# Mutating a minibinder against a HigA2-like protein

A phenylalanine sits at the end of a β-strand in the target, a HigA2-like helix-turn-helix domain-containing protein from Aquitalea. Its ring offers a broad surface for packing, while the strand offers backbone hydrogen bonds.

Target sequence: MHHSPDPCIPSLSEDIKKSLIAELKQFVSTENEAINLGITAQQRLAILQQQTSYFTIDKLVDMVLRAGKRIHCTFEPSSR

Starting binder, 87 residues: MKIRITLEDVDPEFRAALERFEAAGIPASAYQYMRLIREMIEEGGSEEEIRELKRRLAARLPDLPPEARELFREISAEDEVFFRFEA

Modelled complex:
Amino acid sequence: MHHSPDPCIPSLSEDIKKSLIAELKQFVSTENEAINLGITAQQRLAILQQQTSYFTIDKLVDMVLRAGKRIHCTFEPSSR
Amino acid sequence: MKIRITLEDVDPEFRAALERFEAAGIPASAYQYMRLIREMIEEGGSEEEIRELKRRLAARLPDLPPEARELFREISAEDEVFFRFEA
């Protein structure tokens, strides 16, 4: 059977982007914090509003590294 | 299964590796991608999504210096990135 991707299945890159944006919110809570990380005012607003389509995963990874953080992933059960 | 992303302060070993990458002329994020890909393989992440991260890594390293090429070759041998995209 020829497999077609399901258009409704969330991709890993979207899950990663959502998680990174959620983590970045604490690092851009003030304008000064965002400026220190090289994050524009437009990018800061997009982070605070959780606009995942505004960013690429590459951009978000760069921001996290500039904040002095590294990224880990694990898998956990889908409960609660 | 659900993937969980966590952030950790960069340790001296990780920072030294980032500096080696930058000195070799490649983005620091490439090292983060290499480490994330390895973690996903060890944790049993989906092959399709691991392949997507490998694609993003390869796109960030189009003309590798010799040192960076060796680092990329090492991770490709462990997770077959080059073998899957050479065809």

The binder's first strand paired with target residues Arg70, His72 and Thr74, leading up to that phenylalanine, Phe75. Its second helix lay across the same target strand and a neighbouring helix. All structures and effects on binding below are computed, so they are presumably reasonable guesses but not measurements. Each mutant was built on the best design so far and compared with it. Residues belong to the binder unless assigned to the target.

## I3R+A28I+E43D

The I3R+A28I+E43D mutant came out far behind the starting design in the prediction. Ile3, on the first strand, had packed against target Leu12, Cys73 and Phe75. On the second helix, Ala28 had grazed target Leu65, and Glu43 had rested on target Thr74 and Phe75. The mutant could not be placed reliably, so its contacts are unknown. A charged arginine among nonpolar neighbours is a plausible cause, though it was not tested alone.

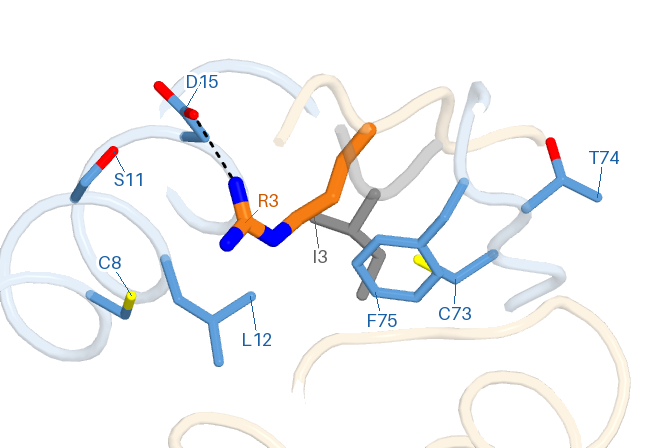
The I3R site, with the old side chain in gray, the new one in orange and target residues, including Leu12, Cys73 and Phe75, in blue. In every panel, a dashed line is a polar contact in that particular model; the description keeps to bonds found in a majority of the models.

## I3V+M40L

I3V+M40L outperformed the starting design in silico and became the best design so far. The smaller Val3 met target Asp15 and Phe75. On the second helix, Leu40 kept methionine's contacts with target Leu12 and Cys73 and added Phe75. Both positions stayed hydrophobic and perhaps fitted together better around the ring. The gain came even though Glu39 lost its salt bridge to target Arg70.

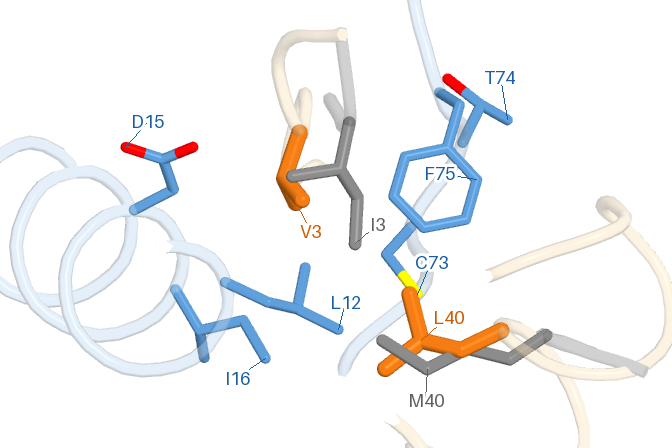
I3V+M40L beside target Leu12, Asp15, Cys73 and Phe75.

## M1N+K2R+E43S

M1N+K2R+E43S gave a better predicted binder, and all three mutations were carried forward. In the N-terminal loop, Asn1 exchanged methionine's contact with target Phe75 for hydrogen bonds to target Ser19 and the Asp15 backbone. Arg2 kept lysine's backbone bond to target Glu76, and added a salt bridge to target Asp15, a hydrogen bond to the target's Pro10 backbone and packing against its Leu12, Phe75 and Pro77. Ser43 retained glutamate's packing and bonded to the target's Phe75 backbone. This richer polar network probably helped, although no single mutation can take the credit.

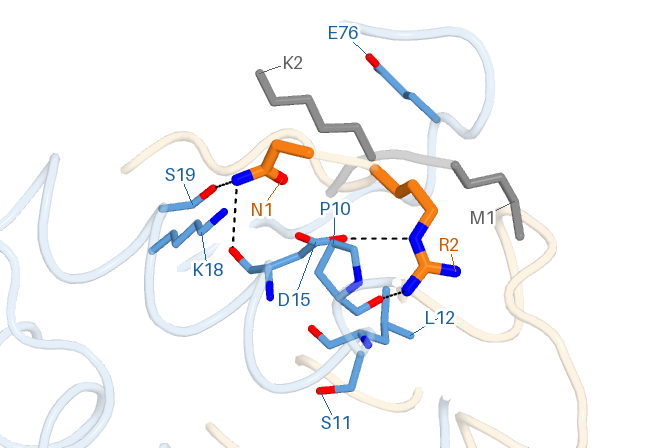
M1N+K2R with target Pro10, Asp15, Ser19 and Glu76.

## T6R+E8V+V10R

T6R+E8V+V10R came out about level in the prediction and was not adopted. Arg6 and Val8 preserved the strand's bonds to target His72 and Arg70, which use backbone atoms, but valine could not make glutamate's hydrogen bond to target His72. In the following loop, Arg10 gave up valine's backbone pairing with target Gly68 and bonded to the backbone of target Leu65 and Lys69. Gains and losses may have cancelled.

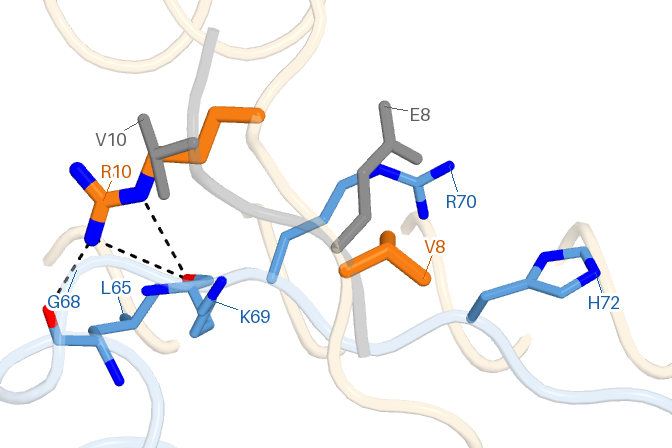
E8V+V10R near target Leu65, Gly68, Lys69, Arg70 and His72.

## T6R+L36I+E39Q

With T6R+L36I+E39Q, the mutant came out ahead in the prediction and became the best design so far. Arg6 added packing against target His72 to the existing backbone bond. On the second helix, Leu36 had touched target Ile16 and Cys73, whereas Ile36 touched target Ile71 and Cys73. Gln39 lost glutamate's hydrogen bond to target His72 but still lay against it and bonded to the target's Cys73 backbone. A neutral amide generally costs less to bury than a carboxylate, which may have contributed along with the new packing.

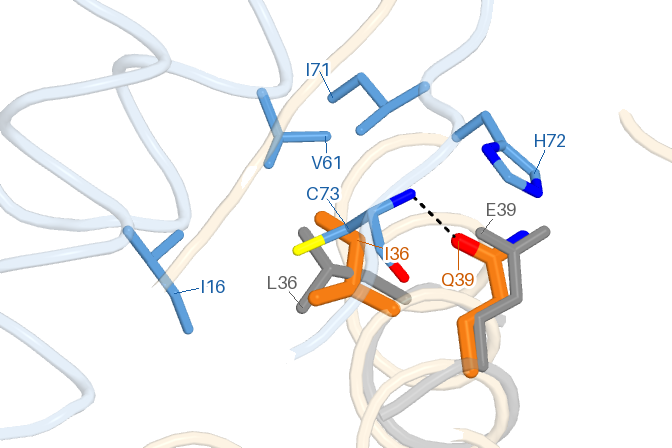
L36I+E39Q facing target Ile16, Ile71, His72 and Cys73.

## N1S+R2H+D9E

N1S+R2H+D9E underperformed in silico and was set aside. Ser1 lost the hydrogen bond to target Ser19, and His2 lacked arginine's salt bridge to target Asp15 and its reach to target Pro10 and Pro77. Histidine is shorter and mostly neutral, which could explain this. At the strand's other end, Glu9 kept aspartate's salt bridge to target Lys69, but neighbouring Val10 lost its pairing with target Gly68.

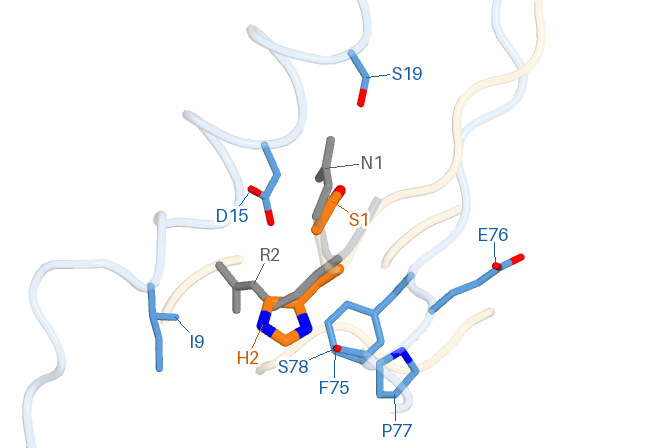
N1S+R2H among target Asp15, Ser19, Phe75, Glu76 and Pro77.

## L7H+S43F+R56H

L7H+S43F+R56H was a far poorer predicted binder and was discarded. Leu7 had projected from the strand toward target Glu23, Phe27, Val64, Lys69 and Ile71. Ser43 had bonded to the target's Phe75 backbone, and Arg56, on the third helix, to target Ser13. No trustworthy complex emerged, so a polar ring in leucine's largely hydrophobic niche and crowding at position 43 remain only possible explanations.

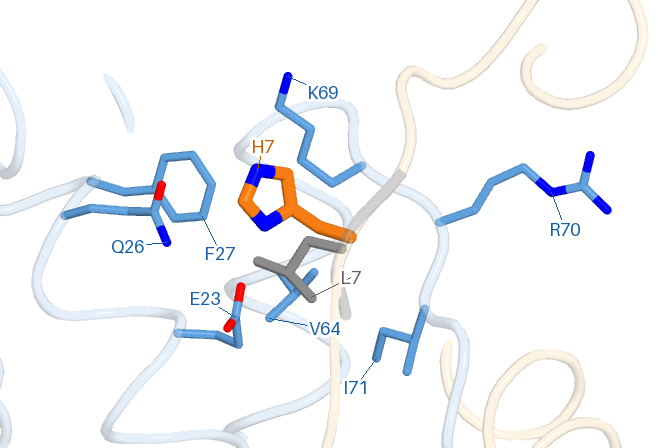
L7H surrounded by target Glu23, Phe27, Val64, Lys69 and Ile71.

## L18M+A28L+I50L

L18M+A28L+I50L, with one mutation in each of the first three helices, fell far behind in the prediction and was dropped. Met18 turned a glancing contact with target Leu65 into packing, while Leu28, like alanine, only brushed that residue. Leu50 newly reached target Leu12, and Arg2 lost touch with target Pro77. These modest changes do not explain so large a decline.

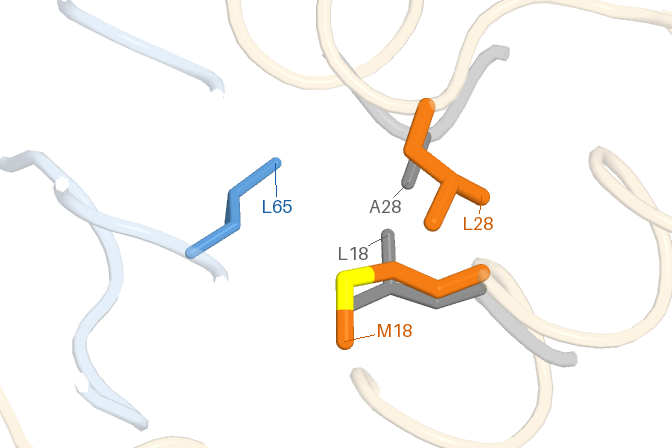
L18M+A28L and target Leu65.

## V10R+G45A

The V10R+G45A mutant was a poorer predicted binder and was not kept. Arg10 again formed hydrogen bonds to the target backbone, at the expense of valine's main-chain pairing with target Gly68 and its packing against target Arg70. Ala45, in the loop after the second helix, pressed on target Phe75, which glycine had scarcely reached. The added contacts brought no net benefit, and the cost cannot be assigned to either mutation.

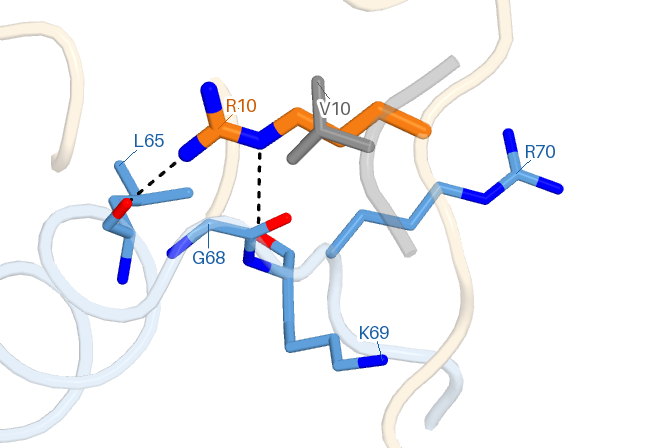
V10R next to target Leu65, Gly68, Lys69 and Arg70.

## R2Q+D9E+L40E

R2Q+D9E+L40E underperformed severely in silico and was rejected. Its position on the target was too uncertain for contacts to be read. Glutamine removed the charge that Arg2 had paired with target Asp15, and Glu9 lengthened the partner of target Lys69. Glu40 put a carboxylate where leucine had covered target Cys73, Thr74 and Phe75, probably an unfavorable place for a charge.

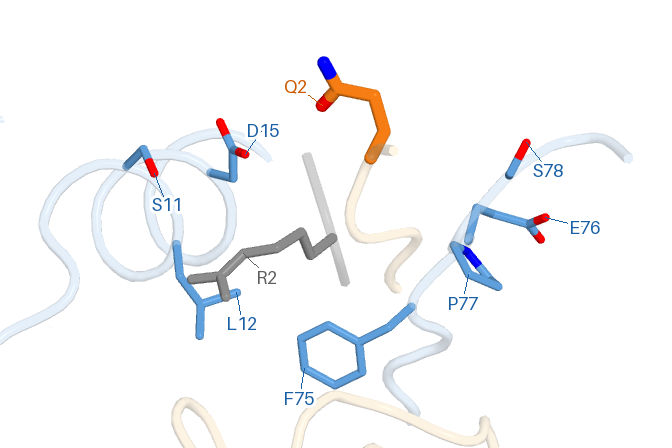
R2Q with target Asp15, Phe75, Glu76 and Pro77.

## E8V+E49A

E8V+E49A came out behind in the prediction, leaving the best design so far unchanged. Val8 kept the backbone bond to target Arg70 and added packing there. On the third helix, Ala49 still touched target Leu12 but lost glutamate's hydrogen bond to its backbone. That loss may have mattered, since E8V had earlier appeared in a neutral mutant, although in a different background.

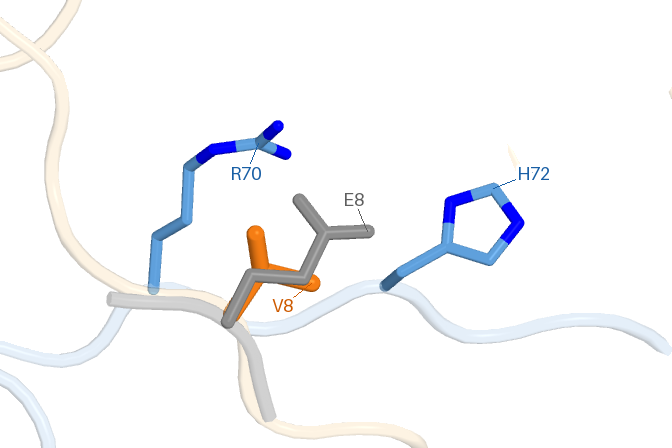
E8V opposite target Arg70 and His72.

## L7V+F14I+S29F

L7V+F14I+S29F produced a much poorer predicted binder and went no further. The shorter Val7 no longer reached target Val64 and Ile71. On the first helix, Ile14 only skimmed target Arg70, against which phenylalanine had packed. On the second, Phe29 met target Asp58 and Val61 in place of serine's partners, target Val61 and Asp62. Lost packing at positions 7 and 14 is a reasonable explanation, though the added bulk at 29 may also have hurt.

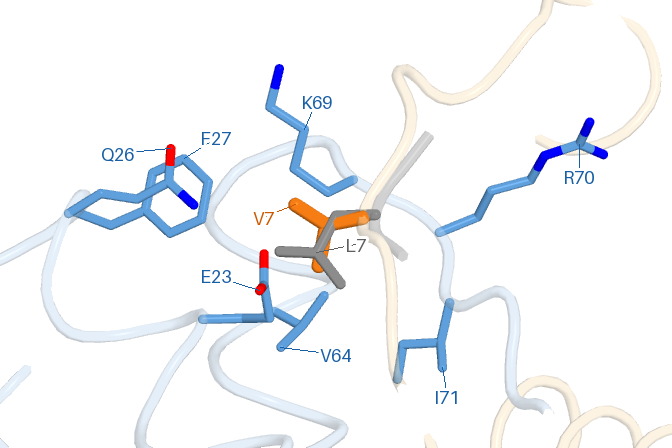
L7V amid target Glu23, Phe27, Val64, Lys69 and Ile71.

## D9E+R60K

D9E+R60K underperformed in silico and was not retained. Lys60, on the third helix, formed a salt bridge with target Asp58, which arginine had hardly touched, and Glu9 kept the bridge to target Lys69. However, Val10 lost its pairing with target Gly68, and Leu7 its contact with target Ile71. The same losses accompanied N1S+R2H+D9E, suggesting that the longer acid displaced this end of the strand.

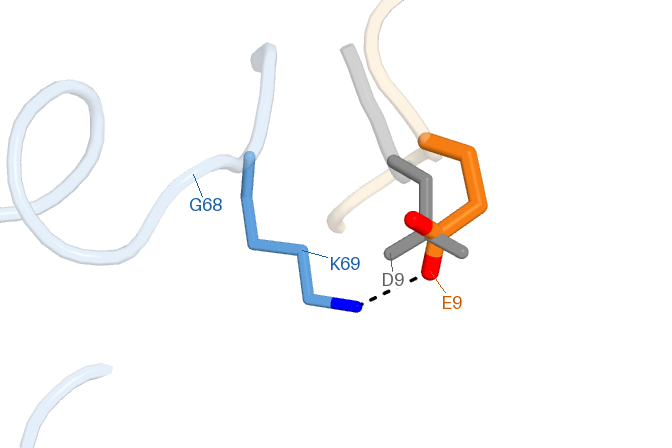
D9E beside target Gly68 and Lys69.

## D9S+R56E+R60F

The prediction placed D9S+R56E+R60F behind the best design so far, which stood. Ser9 made a hydrogen bond to target Lys69 instead of a salt bridge. Glu56 traded arginine's bond to target Ser13 for packing against target Ile57, and Phe60 settled against target Asp58. Arg2 also lost its salt bridge to target Asp15, so weaker charge pairing at both ends of the strand may have been responsible.

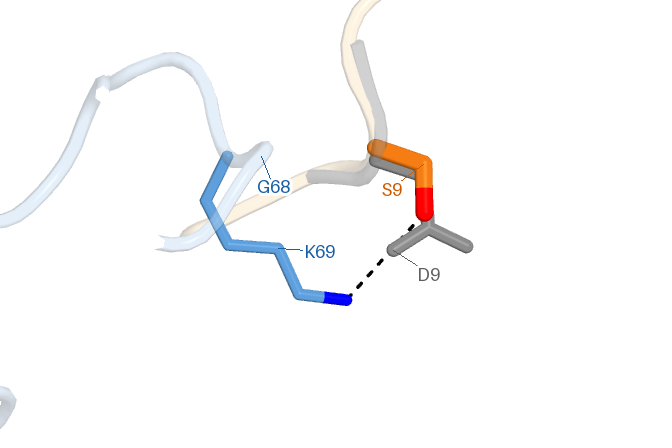
D9S near target Gly68 and Lys69.

## S29T+R35A

S29T+R35A was a poorer predicted binder and was left out. Thr29 touched target Val61 and Asp62, just as serine had. On the second helix, Ala35 removed a positive charge from beside target Arg70 and made no consistent contact itself. Relieving that repulsion might have been expected to help, so the contacts leave this result unexplained.

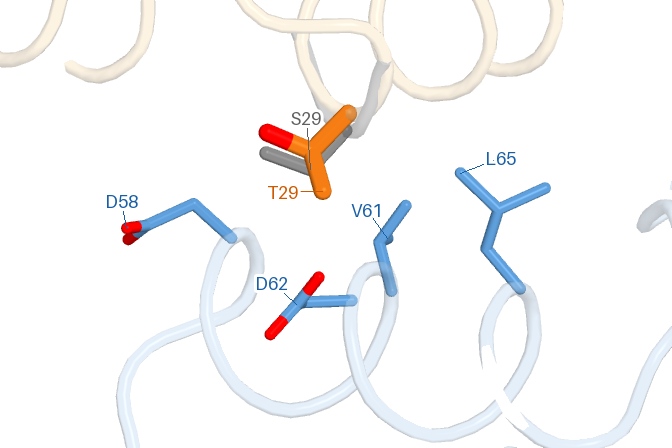
S29T facing target Asp58, Val61, Asp62 and Leu65.

## R6H+Y33L

R6H+Y33L came out behind in the prediction and was not adopted. His6 preserved arginine's backbone bond and packing with target His72. On the second helix, Leu33 made only marginal contact with target Ile57 and Asp58, which tyrosine had covered, and elsewhere Arg2 slipped off target Phe75 and Pro77. Losing the tyrosine's reach is a plausible cause, but it was not isolated.

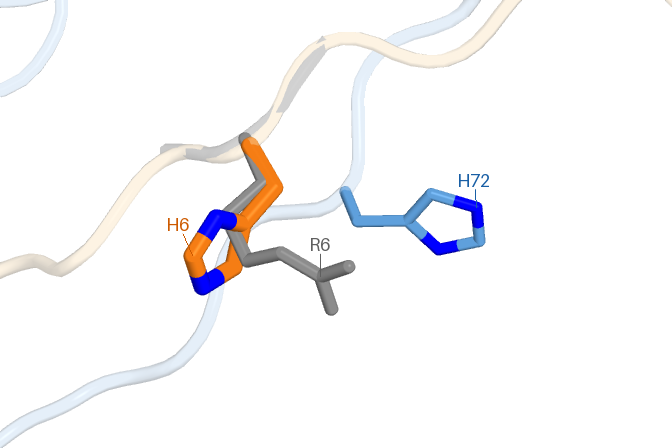
R6H and target His72.

## The resulting design

The best design overall combined I3V+M40L, M1N+K2R+E43S and T6R+L36I+E39Q. It far outperformed the starting design in silico, and its interface was predicted with confidence.

Final sequence: NRVRIRLEDVDPEFRAALERFEAAGIPASAYQYMRIIRQLIESGGSEEEIRELKRRLAARLPDLPPEARELFREISAEDEVFFRFEA

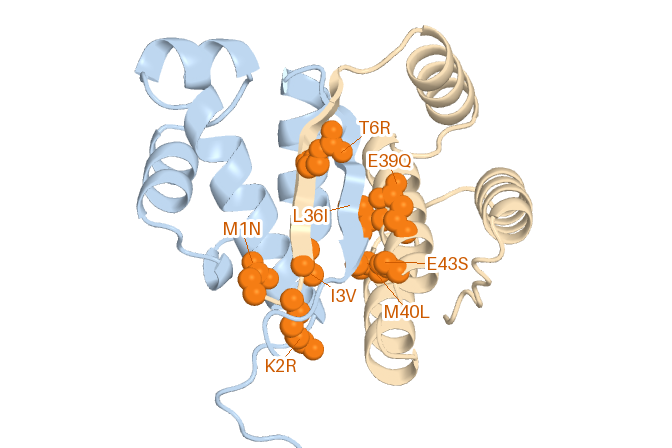
The whole final complex, with the target in pale blue, the binder in pale orange and side chains that differ from the start as orange spheres.

## What this target wants from a binder

The predictions favor a strand paired with the target from its Gly68 to its Glu76, through the backbone of binder positions 2, 4, 6, 8 and 10. Between these, hydrophobic Val3, Ile5 and Leu7 supply packing, with leucine long enough to reach target Val64 and Ile71. The favored ends are polar: Asn1 and Arg2 toward target Ser19 and Asp15, and the short Asp9 toward target Lys69.

On the second helix, the predictions favor aromatic Tyr33, aliphatic Ile36 and Leu40, and the neutral Gln39 and Ser43, which hydrogen bond to the target backbone. They argue against charges at positions 3 and 40, a shorter or polar residue at 7, a longer acid at 9 and the loss of arginine at 2. Because every mutation was tested with others, these preferences remain inferences from combinations.